# Substitutions in a nanobody against a PPOX class enzyme

The target was a PPOX class probable F420-dependent enzyme from Actinomycetes.

Target sequence: MTALPEAARALVDAPEFAVLATGERHQCVMWVGRDGDELFMVTKDFRRQARDVAADPRVSVVLYARDKPQHYARIEGVARLESEGATALMDRLALAYTGAPHVVADPAQETSRVVLRITPDKVAVYGSPR

Starting nanobody, numbered sequentially: QVQLQESGGGLVQAGGSLRLSCAASGRISSLGEVGWFRQAPGTEREFVAAIDVSDGDTYYADSVKGRFTISIDKAKNTVYLQMNSLKPEDTAVYYCAADDGDHPSDDFNYWGQGTQVTVSS

Here is the predicted structure of the unmutated complex.
Amino acid sequence: MTALPEAARALVDAPEFAVLATGERHQCVMWVGRDGDELFMVTKDFRRQARDVAADPRVSVVLYARDKPQHYARIEGVARLESEGATALMDRLALAYTGAPHVVADPAQETSRVVLRITPDKVAVYGSPR
Amino acid sequence: QVQLQESGGGLVQAGGSLRLSCAASGRISSLGEVGWFRQAPGTEREFVAAIDVSDGDTYYADSVKGRFTISIDKAKNTVYLQMNSLKPEDTAVYYCAADDGDHPSDDFNYWGQGTQVTVSS
């Protein structure tokens, strides 16, 4: 596990939007949170990023400051899928990005909800924070 | 703001084929992904196939890979599931579902009412 530099933690905690790269060439925009220096994202187990991680756990993540994109972090790591606690982490992400908790409108959709837990193994930060 | 209507279900003998249709009431090009799910009695609803509306990439559950094909006709505002080499284990209610990419929960937030597929041995 590689510790996140303070500048990278700040980008996650802002929160900035993350670009997650999975598999050979798949990329998507994700909400991201952290527990200490591990990142987490929440998705559904049938989504492309989850299926890619199940086949190959190596991932990379880019976050950049929205108002200063020269300031960004590139994080490489290994992801694992976790089913437990996914609804609670979705609630944390919803609160951080929208100001409102996650509403469980369809309980059946919570059964496919999965956490991508990412352990960083390489972190680079570019540019100066604001 | 999008309504989905499935059609094409029915009774078919093992080894046969069916094509399911999912007609959308709004512009299908404004959706993120459209997919098919199924649920047999006493089981959880399970993923079958999905198509990314923007780039046409397709995904399949392992149990249907090679037998089912998902496709989209944007002009007809319709997604199809071609089901070949059907097995009794494919018997289920099939649901069309979509997300618009704007909903914060990452949920499929539009669902059809379902169409029954029954495969007899």

Nothing was measured in the laboratory: every structure and outcome here came from computational prediction.

## The target's arginines and the binder's CDRs

Round 1 made E33Q in CDR1 and D99E in CDR3, where both original residues formed salt bridges with target Arg47. The variant was predicted to perform on par with the running best, the starting design, which was retained. Glu99 kept its bridge and Gln33 formed a hydrogen bond instead, although binder Phe108 stopped packing on Arg47. One carboxylate and one neutral polar partner apparently sufficed here.

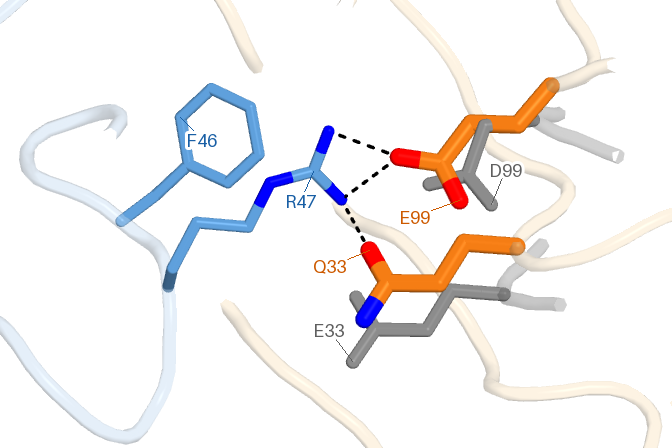
E33Q and D99E beside target Phe46 and Arg47, with old side chains gray, new ones orange and target residues blue. These views use one predicted model apiece and draw its polar contacts as dashes; a bond that most other predictions lack is treated as absent in the text.

Round 2 tested D106N in CDR3. Binder Asp106 formed a salt bridge with target Arg47, a hydrogen bond with Thr43, and backbone hydrogen bonds with Lys44 and Arg47. The mutant was expected to bind about as well as the running best and was not kept. Asn106 preserved the hydrogen bonds and added another to Arg47, suggesting that the charge was dispensable.

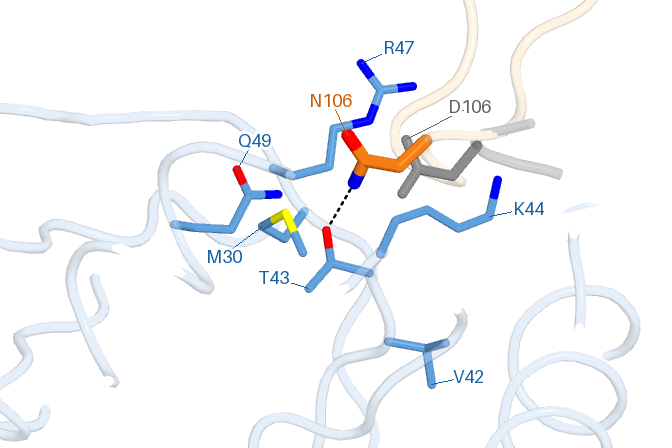
D106N with target Thr43, Lys44, Arg47 and Gln49.

Round 3 combined D57L and Y59A in CDR2 with D99S. Asp57 paired with target Arg48, Tyr59 packed against it, and Asp99 paired with Arg47. The combination was a predicted setback. Leu57 rested on Arg48, which found a new partner in binder Asp55, but Ala59 and Ser99 only grazed the target. Lost charge pairing and lost packing were both plausible causes.

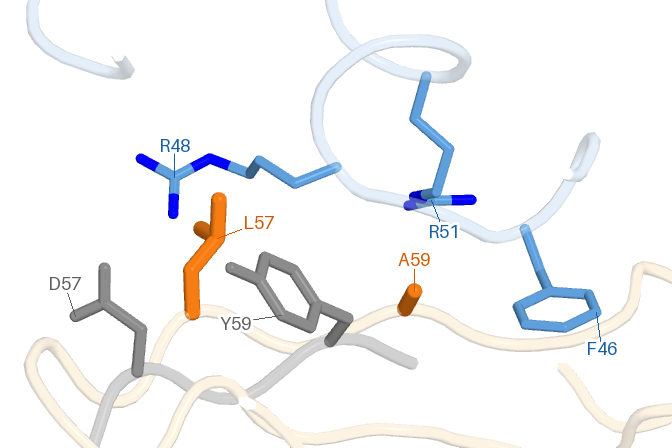
Y59A and D57L near target Phe46, Arg48 and Arg51.

## The target's Phe46 and Arg113 region

Round 4 introduced D57N, Y59F and F108D. The first two sites contacted target Arg48, while Phe108 in CDR3 packed on target Phe46 and Arg47 and made a backbone hydrogen bond with Gln109. The variant performed far worse than the running best in the prediction. The binder shifted: Phe59 lay against Arg48 and Arg51, Asn57 scarcely reached Arg48, and Asp108 had no stable contact. A carboxylate was probably a poor replacement for the ring at 108, though its effect was not isolated.

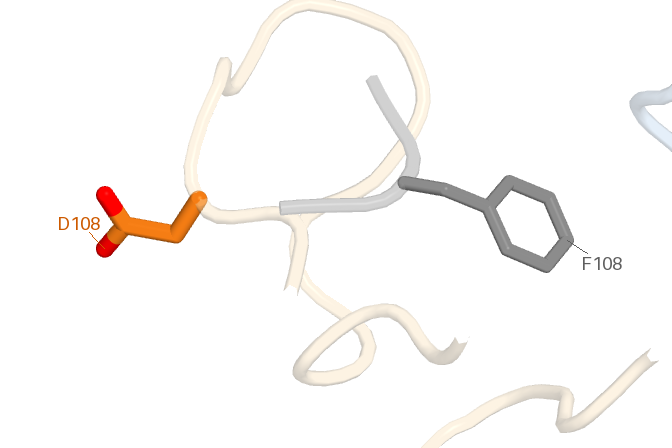
F108D, with the old binder laid onto the new pose and no target residue near enough to draw.

Round 5 made F108G alone, removing the ring that lay against target Phe46 and Arg47. The mutant was expected to bind less avidly than the running best. Gly108 made no lasting contact and the pose shifted, with binder Glu33 switching from Arg47 to Arg51 and binder Asp107 losing target Lys44. The ring seemed to hold the surrounding salt bridges in register.

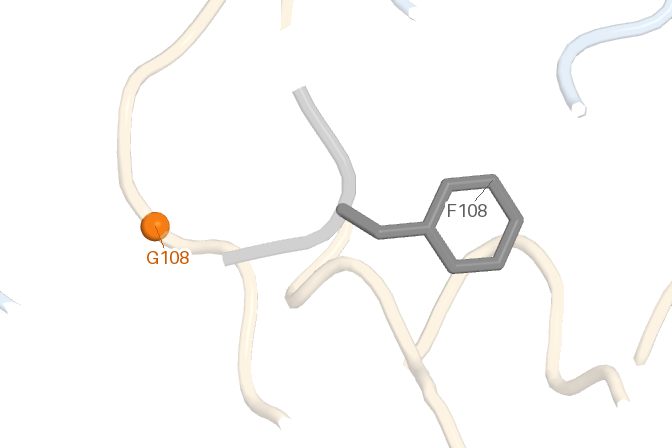
F108G, with the old binder superimposed on the new pose and no target residue within drawing range.

Round 6 paired S105G with D107S in CDR3. Ser105 made a backbone hydrogen bond with target Arg113; Asp107 bridged Lys44 and Arg113 and packed on Gln109, close to the like-charged Glu110. This was a large predicted setback. Gly105 kept the backbone bond, but Ser107 offered only a hydrogen bond to Arg113. The missing salt bridges were a likely cause, perhaps compounded by glycine's flexibility.

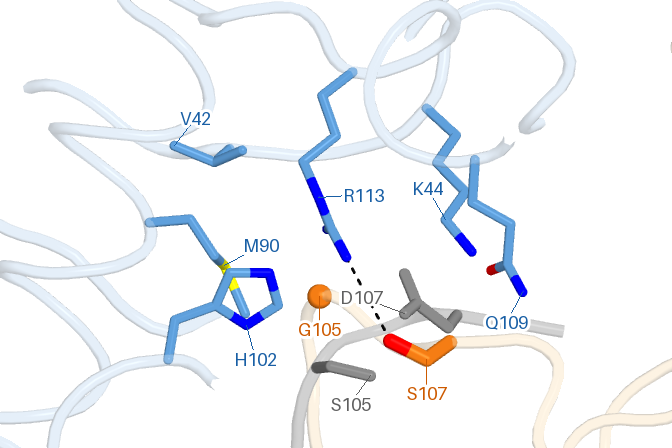
D107S and S105G among target Lys44, Gln109 and Arg113.

Round 7 brought in D57W, D107Y and F108W, replacing the binder's partners for target Arg48, for Lys44 and Arg113, and for Phe46. The variant was predicted to perform far worse than the running best. No reliable pose emerged, so contacts could not explain the result, although trading two charges for bulk may have been too disruptive.

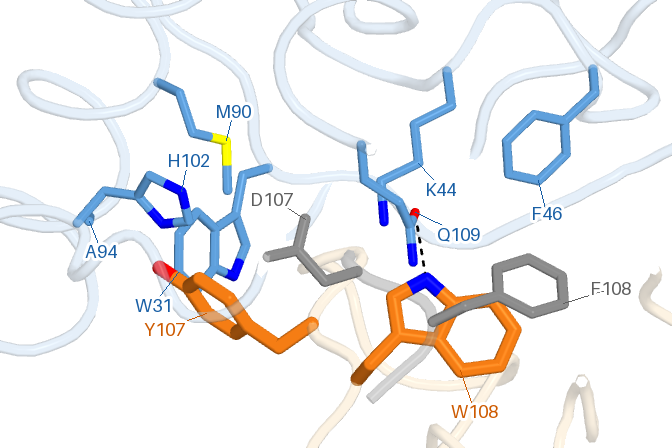
D107Y and F108W with target Trp31, Lys44, Phe46 and Gln109.

Round 8 isolated Y59F, at the CDR2 ring that packed on target Arg48. The mutant was expected to bind much as the running best did and was not adopted. Phe59 packed in the same way, so the hydroxyl appeared to contribute little.

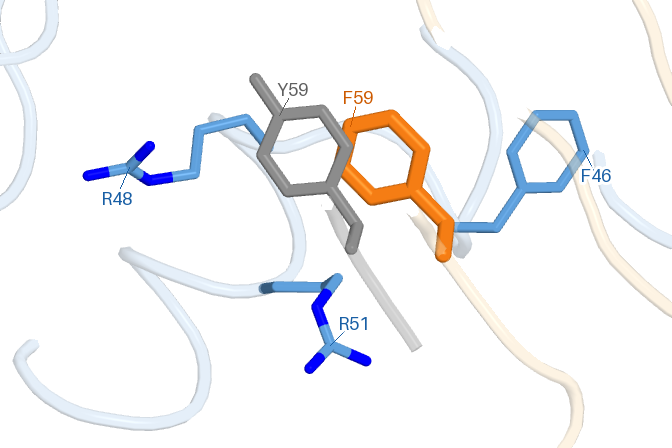
Y59F beside target Phe46, Arg48 and Arg51.

Round 9 combined D99S, D107S and F108Y, altering the binder's salt bridges to target Arg47, Lys44 and Arg113 and its ring against Phe46. The set was a predicted setback, leaving the starting design as the running best. Ser99 lost contact, Ser107 hydrogen-bonded to Arg113, and Tyr108 held Phe46 and Gln109 but not Arg47. Since the ring largely kept its role, the lost carboxylates were the likelier explanation.

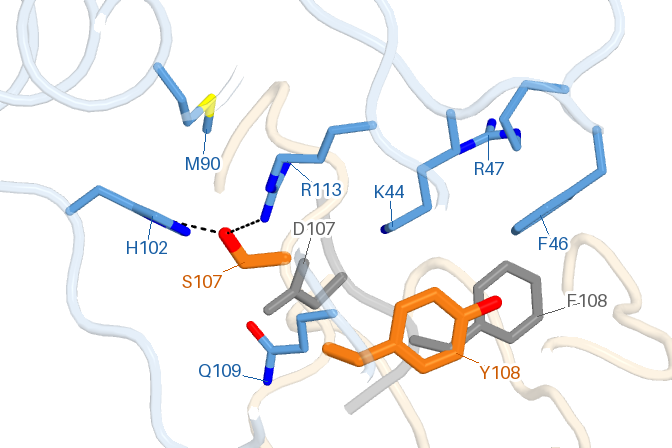
D107S and F108Y near target Lys44, Phe46, Arg47 and Arg113.

## CDR3 and the surface around target Trp31

Round 10 tested P104F, where the binder's proline packed only on target Trp31. The variant was predicted to perform better and became the running best. Phe104 reached target Phe17 and Val29 as well as Trp31, and binder Asp106 gained packing on Lys44 and Arg47. The larger ring probably covered a hydrophobic patch that proline had left partly exposed.

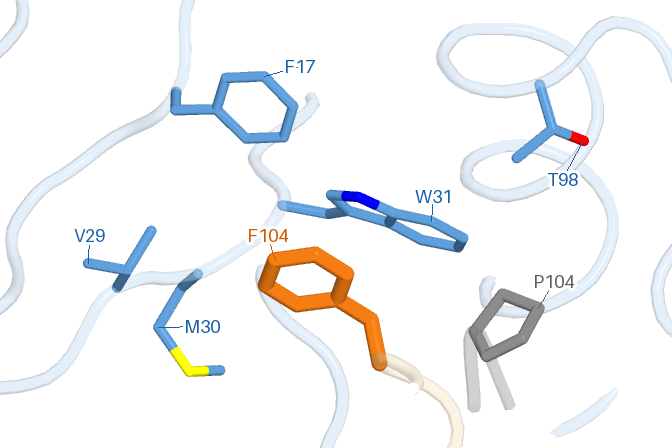
P104F against target Phe17, Val29 and Trp31.

Round 11 added S105E, D106W and N109D in CDR3. Ser105 bonded through the backbone to target Arg113, binder Asp106 engaged target Thr43, Lys44 and Arg47, and Asn109 had no stable contact. The mutant was expected to bind more avidly than the running best, and all three substitutions were carried forward. Glu105 kept the backbone bond, packed on target Trp31, Met90 and His102, and hydrogen-bonded to His102. Trp106 packed on Met30, Thr43, Arg47 and Gln49, while Asp109 remained unengaged. Broader packing plausibly outweighed the lost salt bridge, but the credit could not be divided.

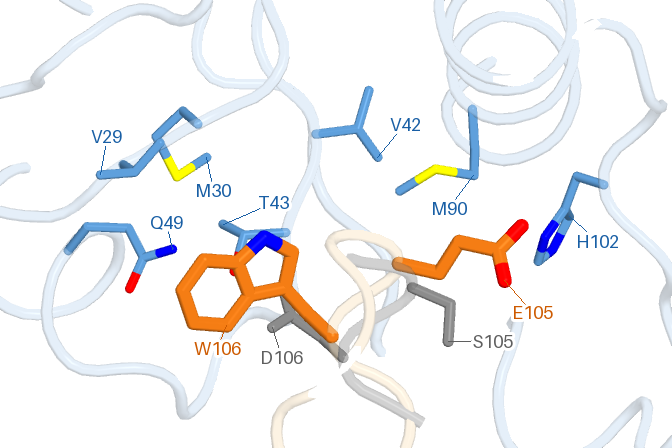
D106W and S105E with target Met30, Thr43, Gln49, Met90 and His102.

Round 12 made D99S alone, at the binder's salt bridge to target Arg47. It was a predicted setback. Ser99 had no persistent contact, binder Phe37 left target Phe46, and binder Glu105 lost its backbone bond to Arg113. With glutamate tolerated in round 1, the result suggested that position 99 needed a negative charge within reach of Arg47.

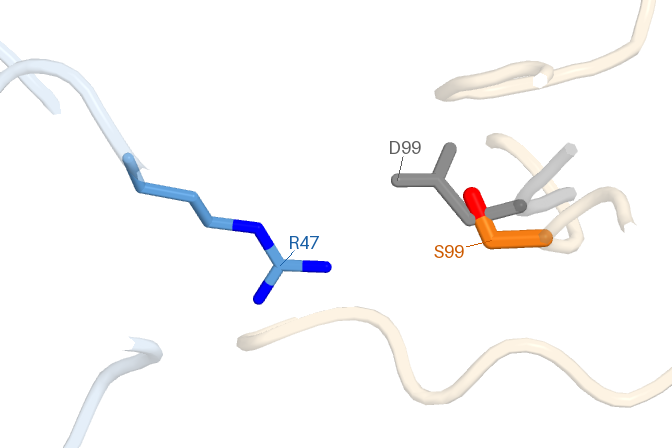
D99S beside target Arg47.

Round 13 combined F104Y, D107Q and F108E. Phe104 covered the target's Trp31 patch, Asp107 bridged Lys44 and Arg113, and Phe108 packed on Phe46 and Arg47. The variant performed worse than the running best in the prediction and adopted a different pose. Tyr104 still covered the patch, but Gln107 made only hydrogen bonds and Glu108 only a backbone bond with Arg47. These probably failed to replace the lost charge pairs and aromatic packing.

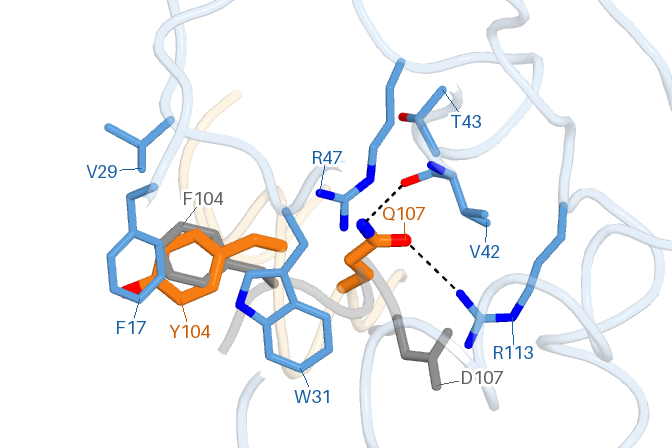
D107Q and F104Y with target Phe17, Trp31, Val42 and Arg113.

Round 14 introduced D99G, E105T and W106D, changing the binder's bridge to target Arg47, its contacts around His102, and its packing between Met30 and Gln49. The mutant was expected to bind far less avidly than the running best. Gly99 lost contact, and Thr105 gave up Met90 and the hydrogen bond to His102. Binder Asp106 regained its bridge to Arg47, which apparently could not offset the combined losses.

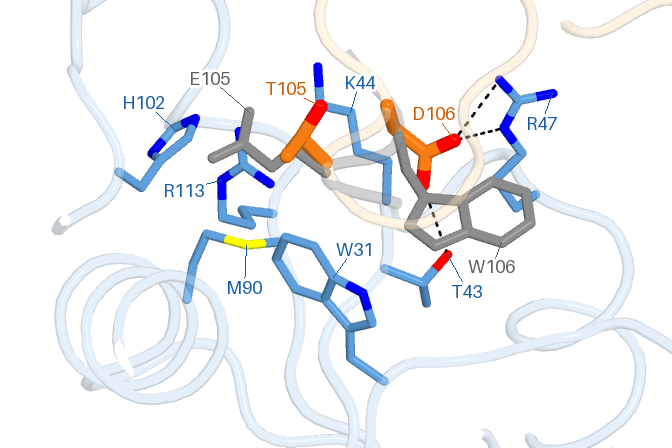
W106D and E105T among target Trp31, Thr43, Arg47 and His102.

Round 15 tested W106L, replacing the indole that packed on target Met30, Thr43, Arg47 and Gln49. This was a large predicted setback. Leu106 kept only the backbone bond to Arg47, and binder Glu105 lost its Trp31 packing and His102 hydrogen bond. Hydrophobicity alone seemed insufficient: leucine had neither the breadth of tryptophan nor the polar contacts of aspartate or asparagine.

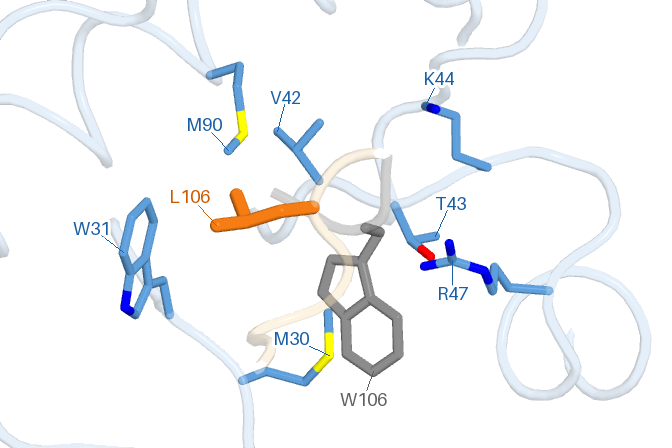
W106L near target Met30, Thr43 and Arg47.

## The flanks of the interface

Round 16 repeated F108G on the current running best, where the ring still lay on target Phe46 and Arg47. The variant was predicted to perform far worse. Gly108 again lost contact and the pose shifted, breaking the backbone bonds from binder Glu105 to target Arg113 and from binder Trp106 to Arg47. The added packing elsewhere in CDR3 did not appear to replace this anchor.

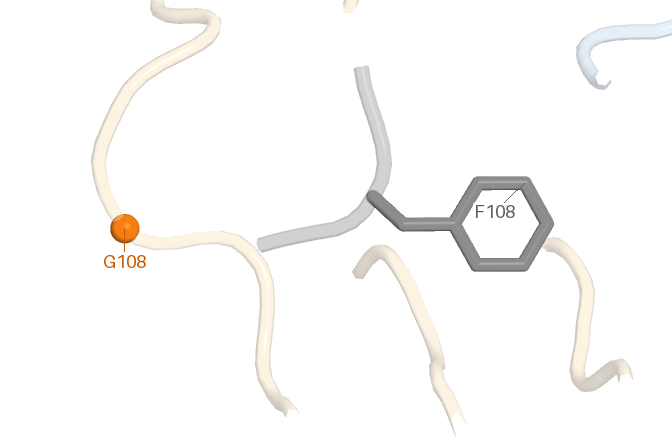
F108G, showing the old binder laid onto the new pose, with no target residue close enough to appear.

Round 17 paired Y59V with E105D. Tyr59 by then packed on target Phe46, Arg47 and Arg51, while Glu105 contacted Trp31, Met90, His102 and Arg113. The mutant was expected to bind more avidly and became the running best. Val59 packed only on Arg51, Asp105 kept Met90 and the backbone bond to Arg113, and binder Asp57 gained a salt bridge with Arg51. That bridge may have helped, but both substituted sites lost contacts, so the explanation remained incomplete.

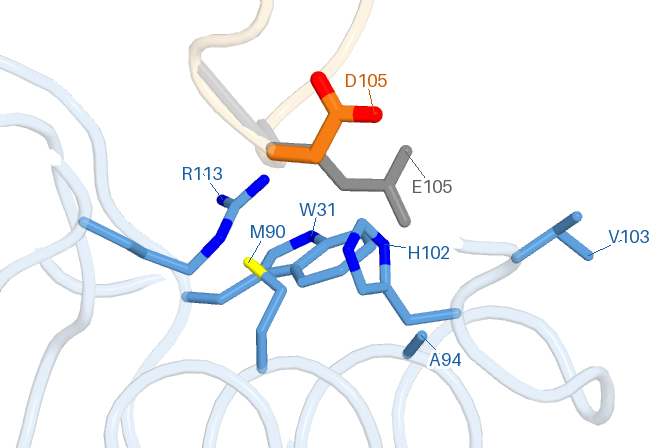
E105D near target Trp31, Met90, His102 and Arg113.

Round 18 made F104W and D105E, where Phe104 covered target Phe17, Val29 and Trp31, and Asp105 met Met90 and Arg113. The pair was a predicted setback. Trp104 also reached Met30 and Glu105 recovered His102, while binder Arg45 stopped packing on target Ala108. The added contacts did not explain the decline, though two larger neighbouring side chains may have strained the loop.

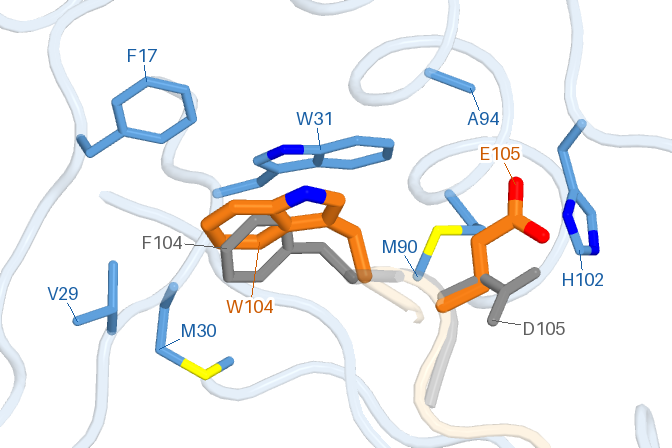
F104W and D105E with target Phe17, Trp31, Met90 and His102.

## What the target asked of a binder

The best design overall came from round 17 and differed from the start by Y59V, P104F, S105D, D106W and N109D. It was predicted to bind far better than the starting nanobody, with a confidently modelled interface.

Final sequence: QVQLQESGGGLVQAGGSLRLSCAASGRISSLGEVGWFRQAPGTEREFVAAIDVSDGDTVYADSVKGRFTISIDKAKNTVYLQMNSLKPEDTAVYYCAADDGDHFDWDFDYWGQGTQVTVSS

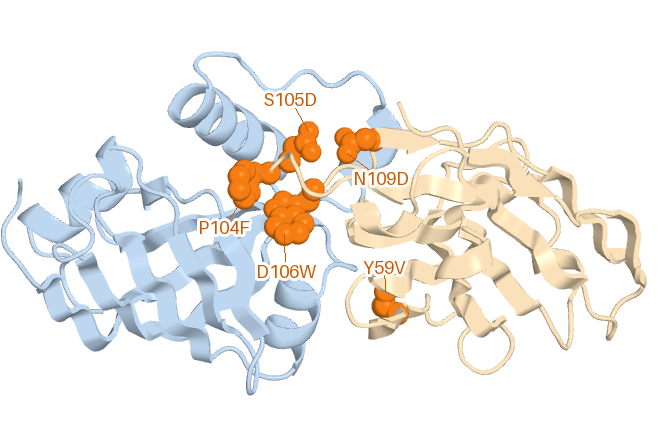
The final complex, with the target pale blue, the binder pale orange and side chains that differ from the start as orange spheres.

The predictions favored an interface carried by CDR3, with aromatic side chains at three binder positions. Phe104 covered target Phe17, Val29 and Trp31; Trp106 spanned Met30, Thr43, Arg47 and Gln49; and Phe108 anchored the pose on Phe46, which the binder's framework residues Phe37 and Phe47 also contacted.

They also favored carboxylates facing the target's basic residues. The evidence was clearest for binder Asp99 against Arg47. Binder Asp107, against Lys44 and Arg113, and Asp57, against Arg48 and Arg51, were replaced only in combinations, all unfavorable. Binder positions 59 and 105 were more permissive, with valine and aspartate the preferred pair tested, and every residue tried at 105 kept the backbone bond to target Arg113.

The predictions argued against removing the ring at binder position 108, placing leucine at 106, or neutralizing 99 and probably 107. They gave no support to adding bulk indiscriminately: large side chains were favored where they covered a matching surface and the surrounding pose held.